Substitutions in an antibody Fv directed at ribosomal protein bL25

The target was a bacterial protein containing the L25 domain of large ribosomal subunit protein bL25: MAIELVAEPRAELGKEQAKKLRADNRLPGNVYGPGLPESRAISFNLHETEKTIKDHGRDAEYELVLEGQKYPVRIQDIELEPIYKDFLHIDLLVKGNG

The starting binder was an antibody Fv: VH: QVQLVQSGAEVKKPGSSVKVSCKASGGSISKGPVSWVRQAPGQGLEWMGWIYASDGDTNYAQKFQGRVIITADESSNTAYMELNSLKSEDTAVYYCAKDGPYQYWVYVYVTTIALAIWGQGTMVTVSS VL: DIVLTQTPLSLPVSLGDQASISCRSSQSLLASNGKNRLHWYLQKPGQSPKLLIYKATNRYSGVPDRFSGSGSGTDFTLKISRVEAEDLGVYFCSQTDPGGRSTFGAGTKLELK

Predicted complex (target, then binder):
Amino acid sequence: MAIELVAEPRAELGKEQAKKLRADNRLPGNVYGPGLPESRAISFNLHETEKTIKDHGRDAEYELVLEGQKYPVRIQDIELEPIYKDFLHIDLLVKGNG
Amino acid sequence: QVQLVQSGAEVKKPGSSVKVSCKASGGSISKGPVSWVRQAPGQGLEWMGWIYASDGDTNYAQKFQGRVIITADESSNTAYMELNSLKSEDTAVYYCAKDGPYQYWVYVYVTTIALAIWGQGTMVTVSS
Amino acid sequence: DIVLTQTPLSLPVSLGDQASISCRSSQSLLASNGKNRLHWYLQKPGQSPKLLIYKATNRYSGVPDRFSGSGSGTDFTLKISRVEAEDLGVYFCSQTDPGGRSTFGAGTKLELK
């Protein structure tokens, strides 16, 4: 069974907006890959997403839920705050290039 | 720590194929992707593609699309790169490489962007 | 594909010199998180490449602090504060795009005058 990562699209970009998102318990991220024309800006529930990824690790089978669609994804990168290791940003890559 | 050991040098004729192996020890081939990079004599590095062994997902550089096949066998902890329709310009050292741990805790194995662990290289010579 | 242009292609130095190597990208490498997926490798003669710097500025484990990376967007620099004999070889920059695909620069050969 795939582990769901539930996201919302976000229109507001940039470092200042990312800080506001995190202050509001949202984790900014991006997704790219088959079925997407280019990188999509998204956000997740910050604490829930941190717990899920810490519990299951990078290589678990993840599924992105976005706008009612499900995409099999892998975690490509996670940006961490250098001292406290809080998640600052997450990059996902949609599987299926094979 | 993960180590990657590759198969030995090969001499091939034009039009044939080569299959290079890359065996991991000290860690699982299934943790992150295995990448393949080649280097012609006196030349630079050229990324060929990668595979995630756990589900067989691959990504190939456009230049090699249709000629390269990257596979993996989890039971033997080994990845393979096969290059078909060999030409003299395919003469090169072929490397396998993996990302490495950049930070300590559980998801630290997350980063597929820099190649920290490299095999010793396999010379493939294509000549008549 | 994203093209990385390294300059110079050959950099003659004396031991103890400061060295500076440039990598210019055909497209911005700045991700939405403010980080750049630009990496530096050293290849000594007869050896496999070794990772020096990842994400433009981070030294990999075991890399001496005389190596530093800087830059953002399209222009990146690797600096060596005091070149030692073990630093000689070919330096490559590399990038990884959002789709997980990589390209390398052509290399800069650091060699003795």
């Amino acid at each position: 069974m795939a582990i769901e990562l539930v996201a919302e699209p976000r229109a507001e970009l940039g470092k200042e907006q990312a800080k506001k998102l995190r202050a509001d318990n949202r984790l900014p991220g991006n997704v790219y890959g088959p079925g997407l024309p280019e990188s999509r800006a998204i956000s997740f529930n910050l604490h829930e997403t941190e717990k899920t990824i810490k519990d299951h690790g990078r290589d678990a089978e993840y599924e992105l839920v976005l706008e009612g669609q499900k995409y099999p994804v892998r975690i490509q990168d996670i940006e961490l705050e250098p001292i406290y290791k809080d998640f600052l940003h997450i990059d996902l890559l949609v599987k299926g290039n094979g | 720590q993960v180590q990657l050991v590759q198969s030995g040098a090969e001499v091939k004729k034009p039009g044939s194929s080569v299959k290079v192996s890359c065996k991991a020890s000290g860690g699982s081939i299934s943790k992150g992707p295995v990448s393949w990079v080649r280097q012609a004599p006196g030349q630079g590095l050229e990324w060929m593609g990668w595979i995630y062994a756990s589900d067989g997902d691959t990504n190939y550089a456009q230049k090699f699309q249709g000629r390269v096949i990257i596979t993996a066998d989890e039971s033997s902890n080994t990845a393979y790169m096969e290059l078909n329709s060999l030409k003299s310009e395919d003469t090169a050292v072929y490397y396998c490489a993996k990302d490495g741990p950049y930070q300590y805790w559980v998801y630290v194995y997350v980063t597929t962007i820099a190649l920290a662990i490299w095999g010793q290289g396999t010379m493939v010579t294509v000549s008549s | 594909d994203i093209v990385l242009t390294q300059t110079p292609l050959s950099l003659p130095v004396s031991l103890g010199d400061q060295a500076s190597i440039s990598c210019r990208s055909s497209q911005s490498l700045l991700a939405s998180n403010g980080k750049n997926r630009l990496h530096w490798y050293l290849q000594k003669p007869g050896q496999s490449p070794k990772l020096l710097i990842y994400k433009a500025t981070n030294r990999y484990s075991g890399v001496p602090d005389r190596f530093s990376g800087s830059g953002s967007g399209t222009d990146f620099t690797l600096k060596i504060s005091r070149v030692e004999a073990e630093d000689l070889g070919v330096y490559f920059c590399s990038q990884t795009d959002p789709g997980g695909r990589s390209t390398f620069g052509a290399g800069t050969k650091l060699e003795l005058k």

Residues were numbered sequentially along each chain. The modelled site lay largely on the target's strands and carried both kinds of charge. Heavy-chain aspartates paired with target Arg58, Arg74 and Lys95, while basic light-chain residues paired with target Asp77, Glu79 and Asp91. Heavy-chain Trp50 rested on target Leu93, and light-chain Pro98 on target Tyr32.

All structures and effects on binding were computed, not measured. Each design was compared with the parent sequence, the best one up to that point, and only improvements were carried forward.

1. Light-chain S32G removed a CDR-L1 serine that hydrogen-bonded to target Asn30 and His89. The prediction was enhanced binding, and this design became the parent sequence. Gly32 only grazed target Asn30 and Ser39, so the contacts did not explain the gain, although glycine may have let the loop relax.

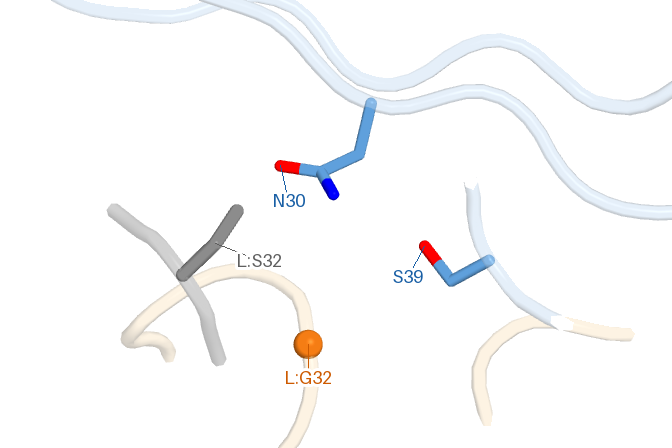
Light-chain S32G near target Asn30 and Ser39, with the old binder laid onto the new pose (old side chain gray, new orange, target residues blue). Throughout, dashed lines are the polar contacts of just the one model drawn; the discussion ignores those that don't recur across predictions.

2. Heavy-chain Y109K replaced a CDR-H3 tyrosine that had no persistent contact with the target. Once lysine was in place, the Fv was predicted to bind far more loosely, and the substitution was dropped. The complex could not be modelled reliably, leaving open whether the lost ring or the added charge was responsible.

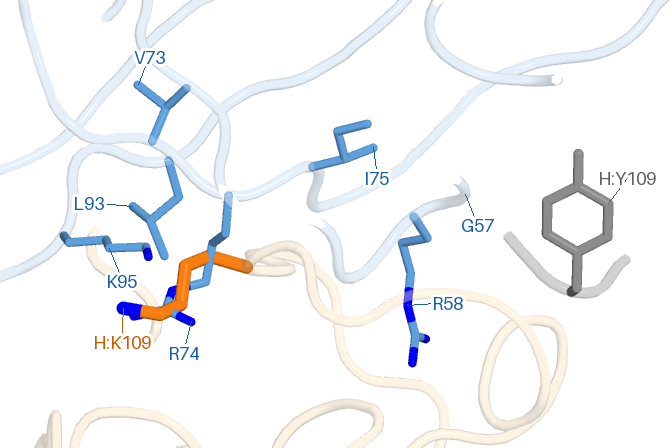
Heavy-chain Y109K laid onto the earlier pose, near target Arg58, Arg74 and Leu93.

3. Light-chain K35S shortened a CDR-L1 lysine that lay against target Glu79 and formed a salt bridge with it. In silico, affinity was essentially unaltered, and the parent sequence stood. Ser35 hydrogen-bonded to Glu79, which also gained packing from light-chain Asn33 and a salt bridge from light-chain Lys55. These neighbours probably compensated for the missing charge.

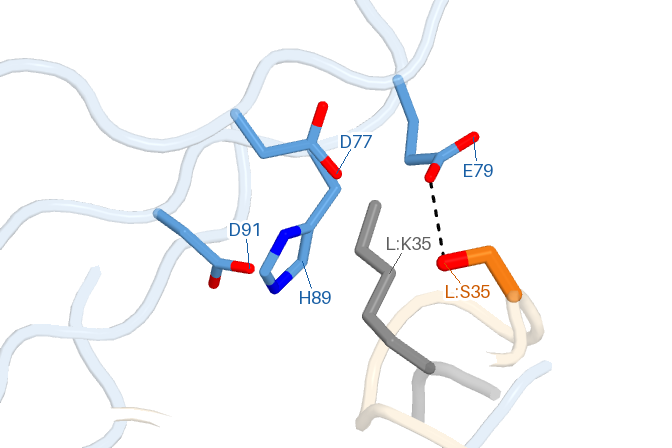
Light-chain K35S with target Asp77, Glu79, His89 and Asp91.

4. Heavy-chain Y52R+I113Y changed a CDR-H2 tyrosine resting on target Arg74 and a CDR-H3 isoleucine touching target Gln76. Here predicted binding fell sharply, and neither substitution was kept. No dependable binding orientation emerged. Repulsion between the arginines was plausible, as was crowding by the new tyrosine, but the two effects could not be separated.

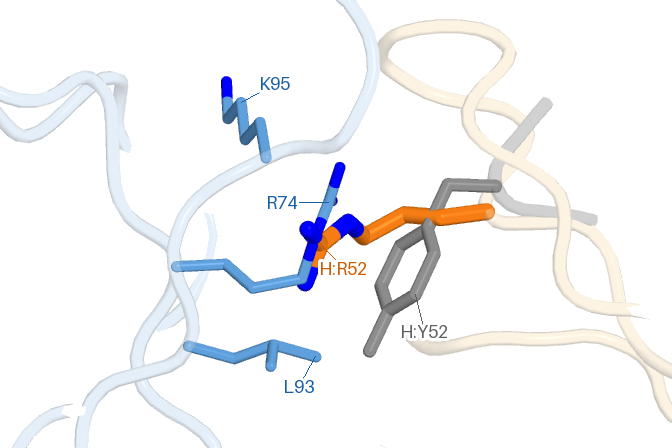
Heavy-chain Y52R laid onto the earlier pose, near target Arg74, Leu93 and Lys95.

5. Heavy-chain G100S + light-chain N33S altered a CDR-H3 glycine with no lasting target contact and a CDR-L1 asparagine that touched target His89 and hydrogen-bonded to target Asp91. Computed binding improved relative to the parent sequence, and both were carried forward. Ser100 still made no stable contact, and Ser33 kept only the packing against His89. The Fv shifted, however, and heavy-chain Tyr109 now lay against target Arg58, with a backbone hydrogen bond to it and another hydrogen bond to target Asp59. This hold on a target loop probably supplied the gain, though neither substitution could be credited alone.

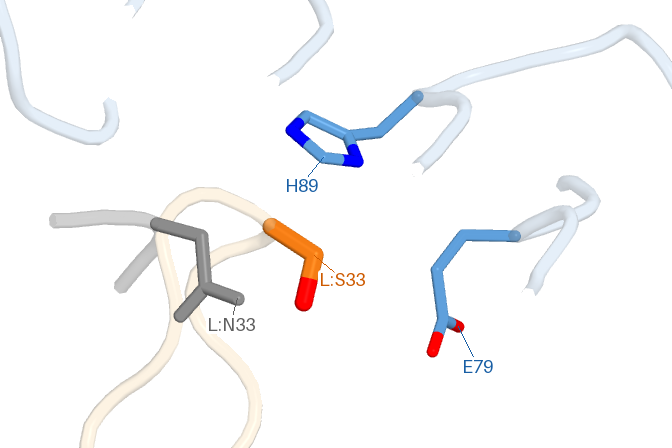
Light-chain N33S near target Glu79 and His89, with the old binder laid onto the new pose.

6. Heavy-chain Y109D put aspartate in place of the tyrosine now engaging target Arg58 and Asp59. The prediction was greatly reduced binding, so tyrosine stayed. Asp109 held no consistent contact, and the Fv moved. Some interactions appeared, including a salt bridge from heavy-chain Asp99 to Arg58, but others with target Gln76, Asp77 and Gly96 were lost. Together with the lysine result, this suggested that neither charge could replace the aromatic ring.

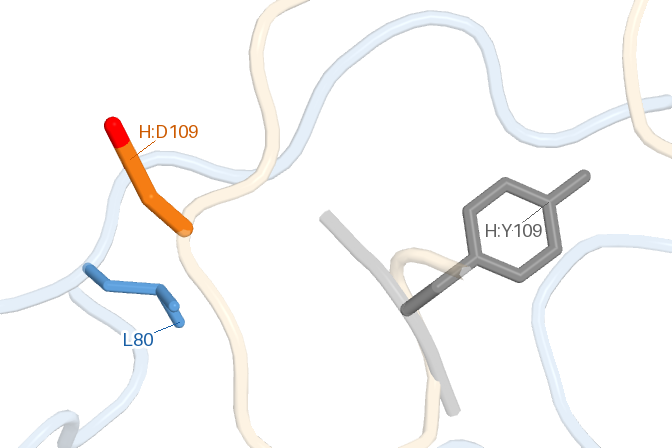
Heavy-chain Y109D and target Leu80, with the old binder laid onto the new pose.

7. Heavy-chain W105F+Y107K changed two CDR-H3 aromatics: Trp105 leaned on target Lys54, and Tyr107 shared a main-chain hydrogen bond with target Arg58. Once both were introduced, the Fv was predicted to bind more tightly, and this became the parent sequence. Phe105 touched target Leu80 and Lys85 as well as Lys54. Lys107 kept the main-chain bond, lay along target His56 and Gly57, and hydrogen-bonded to the backbone of target Asp55. The smaller ring may have fitted better, and lysine may have suited the exposed carbonyls where the target's helix ended. Their separate contributions were unknown.

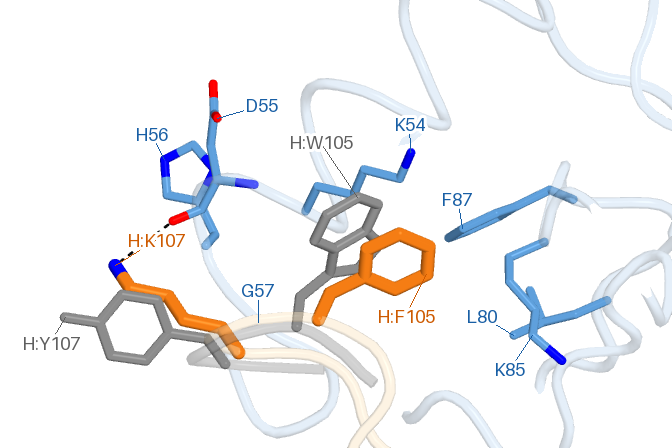
Heavy-chain W105F+Y107K with target Lys54, Asp55, His56, Leu80 and Lys85.

8. Heavy-chain I113T placed a smaller, polar residue where isoleucine now touched target Asp77. In silico, affinity hardly changed, and isoleucine was retained. Thr113 made the same contact, perhaps because it shared isoleucine's branched shape. Target Gln76 exchanged a hydrogen bond with light-chain Pro98 for one with heavy-chain Tyr52, and light-chain Arg37 gained a salt bridge to Asp77, without evident net benefit.

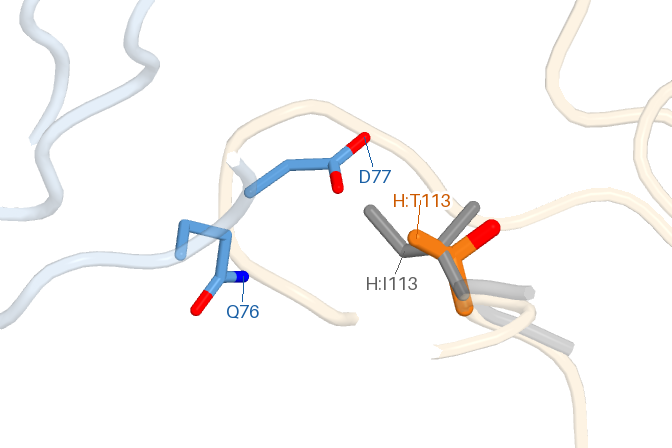
Heavy-chain I113T with target Gln76 and Asp77.

9. Heavy-chain V108W + light-chain K35N enlarged a CDR-H3 valine seated against Ile53 and Lys54 of the target's helix and replaced the lysine paired with target Glu79. Here predicted binding dropped steeply, and both were discarded. Trp108 spread across target Lys54, Gly57, Arg58, Ile78, Leu80 and Phe87 but left Ile53, while heavy-chain Lys107 lost its packing against Gly57. Asn35 touched and hydrogen-bonded to Glu79. Since serine had been tolerated at light-chain position 35, tryptophan's bulk was the likelier cause, though it was not tested alone.

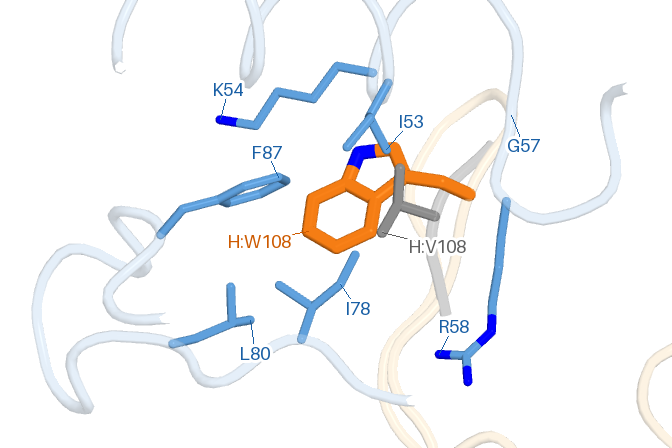
Heavy-chain V108W with target Ile53, Lys54, Ile78, Leu80 and Phe87.

10. Heavy-chain D57S+Y109R removed a CDR-H2 aspartate that paired with target Arg74 and hydrogen-bonded to the backbone of target Gly96, along with the tyrosine on target Arg58 and Asp59. Computed binding was much weakened relative to the parent sequence, which was retained. No trustworthy model of the complex resulted. The outcome fitted an intolerance of charge at heavy-chain position 109, but losing the aspartate could also have contributed.

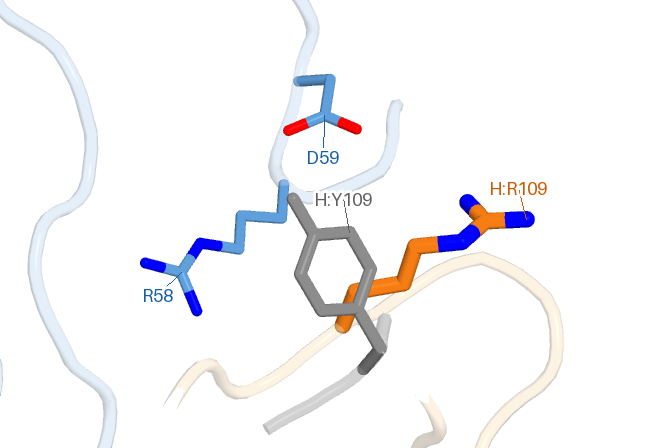
Heavy-chain Y109R with target Arg58 and Asp59.

11. Heavy-chain V108E introduced an acid where valine met target Ile53 and Lys54. The prediction was reduced binding, and valine stayed. Glu108 merely brushed target Gly57 and Arg58. Despite gains elsewhere, heavy-chain Phe105 lost target Lys54, and heavy-chain Lys107 lost target Asp55 and His56. A carboxylate probably suited this nonpolar seat poorly and loosened the neighbouring residues from the helix.

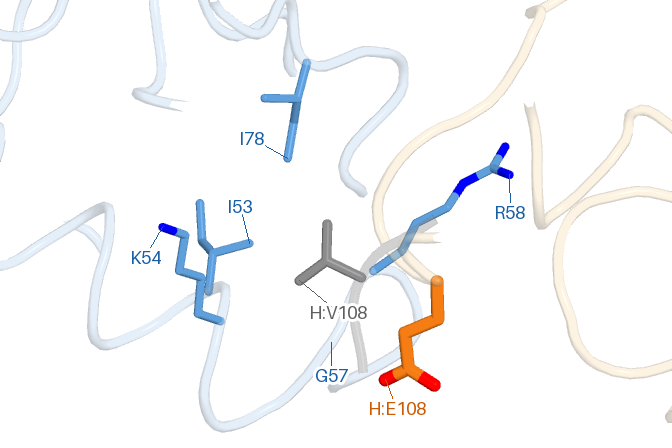
Heavy-chain V108E with target Ile53, Lys54, Gly57 and Arg58.

12. Heavy-chain D57T changed only the aspartate linking target Arg74 and Gly96. Once threonine was present, the Fv was expected to bind more loosely, and the design was set aside. Thr57 hydrogen-bonded to Arg74, but the salt bridge and the bond to Gly96 were gone. A neutral hydroxyl apparently could not do both jobs of the carboxylate.

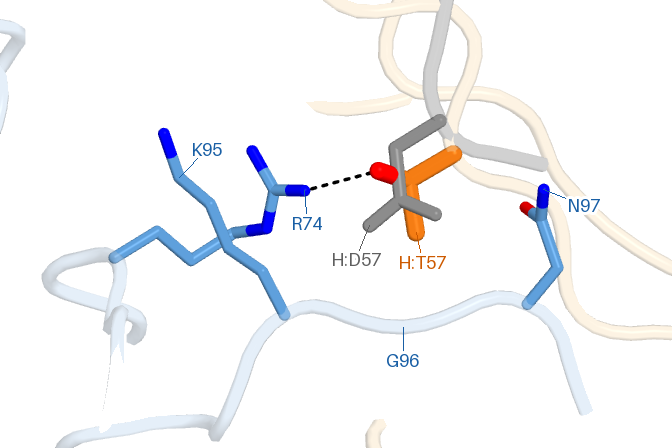
Heavy-chain D57T with target Arg74, Lys95, Gly96 and Asn97.

13. Heavy-chain K107Y + light-chain R37Y restored tyrosine where lysine contacted target Asp55 through Arg58, and replaced a CDR-L1 arginine that hydrogen-bonded to target Gln76 and paired with target Asp91. In silico, affinity was far lower, and neither was kept. Tyr107 held target Gly57 and Arg58 but not Asp55 or His56. Tyr37 offered hydrogen bonds to target Asp77 and Asp91 instead of a salt bridge, and among other rearrangements light-chain Lys55 lost its pairing with target Glu79. Removing either positive charge may have been costly.

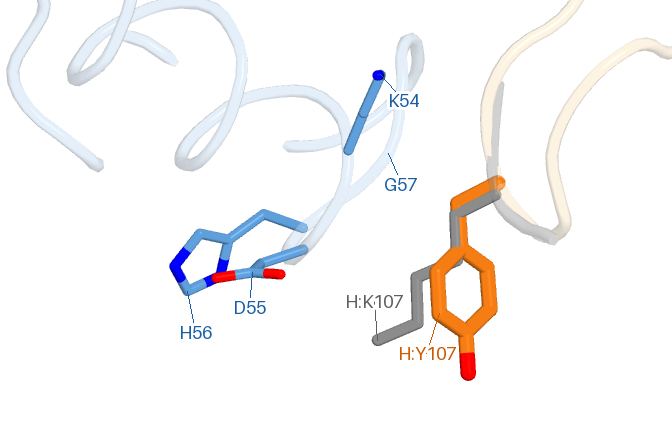
Heavy-chain K107Y with target Lys54, Asp55, His56 and Gly57.

14. Heavy-chain Y52Q+D55P replaced the CDR-H2 tyrosine lying against target Arg74 and the aspartate bridging target Arg74 and Lys95. Here predicted binding declined greatly, and the parent sequence stood. The Fv could not be placed with confidence. Loss of the ring, loss of the charge or distortion of the loop by proline could each have contributed.

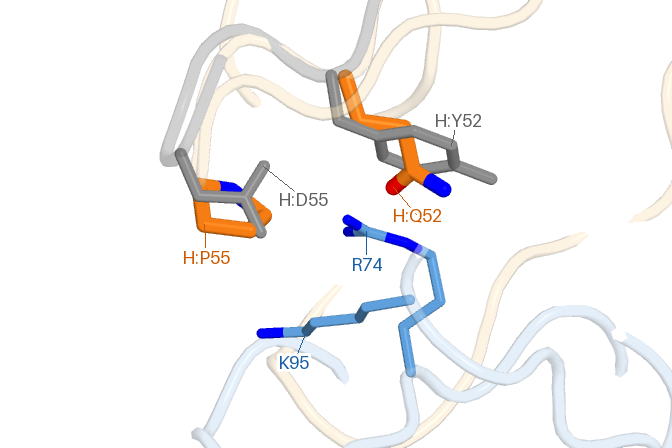
Heavy-chain Y52Q+D55P laid onto the earlier pose, near target Arg74 and Lys95.

15. Heavy-chain V108R put a long, basic side chain in valine's seat on target Ile53 and Lys54. Computed binding was severely weakened relative to the parent sequence, and valine was retained. Arg108 scarcely reached target Gly57, the Fv shifted, and heavy-chain Phe105 and Lys107 again lost helix contacts. Taken with the tryptophan and glutamate designs, this suggested a need for a side chain both compact and nonpolar.

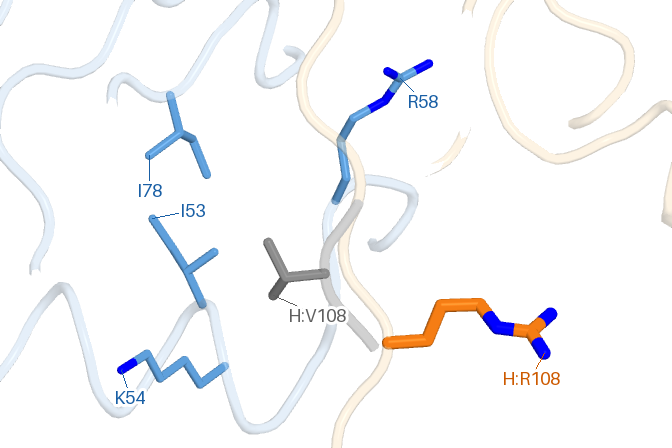
Heavy-chain V108R with target Ile53, Lys54, Arg58 and Ile78.

Design 7 was the best overall, carrying heavy-chain G100S+W105F+Y107K and light-chain S32G+N33S. Its interface was modelled with confidence, and its predicted binding far exceeded that of the starting Fv.

Its sequence was: VH: QVQLVQSGAEVKKPGSSVKVSCKASGGSISKGPVSWVRQAPGQGLEWMGWIYASDGDTNYAQKFQGRVIITADESSNTAYMELNSLKSEDTAVYYCAKDSPYQYFVKVYVTTIALAIWGQGTMVTVSS VL: DIVLTQTPLSLPVSLGDQASISCRSSQSLLAGSGKNRLHWYLQKPGQSPKLLIYKATNRYSGVPDRFSGSGSGTDFTLKISRVEAEDLGVYFCSQTDPGGRSTFGAGTKLELK

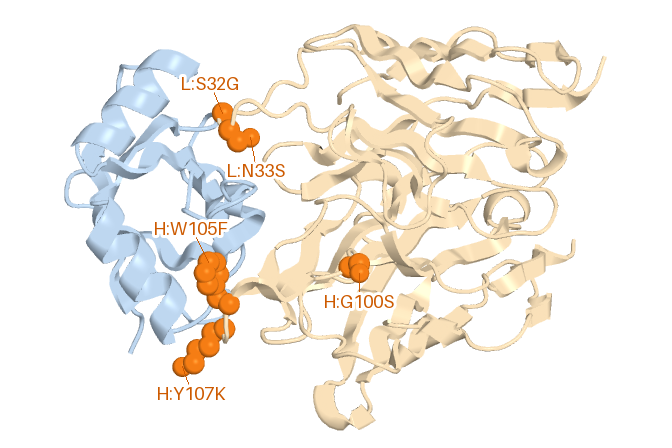
The final complex, with the target pale blue, the binder pale orange and side chains that differ from the start as orange spheres.

The predictions favored a binder that matched both charged regions of the target. Acidic heavy-chain Asp55 and Asp57, with aromatic Tyr52, surrounded target Arg74, while basic light-chain Arg37 and Lys55 faced target Asp77, Glu79 and Asp91. Against the target's helix and adjoining loop, they favored a compact nonpolar residue at heavy-chain position 108 and tyrosine at 109, accompanied by the Phe105 and Lys107 pair. Small residues suited light-chain positions 32 and 33, while light-chain position 35 tolerated serine and heavy-chain position 113 tolerated threonine. They disfavored charge at heavy-chain positions 108 and 109, probably bulk at 108, and loss of the acids around target Arg74.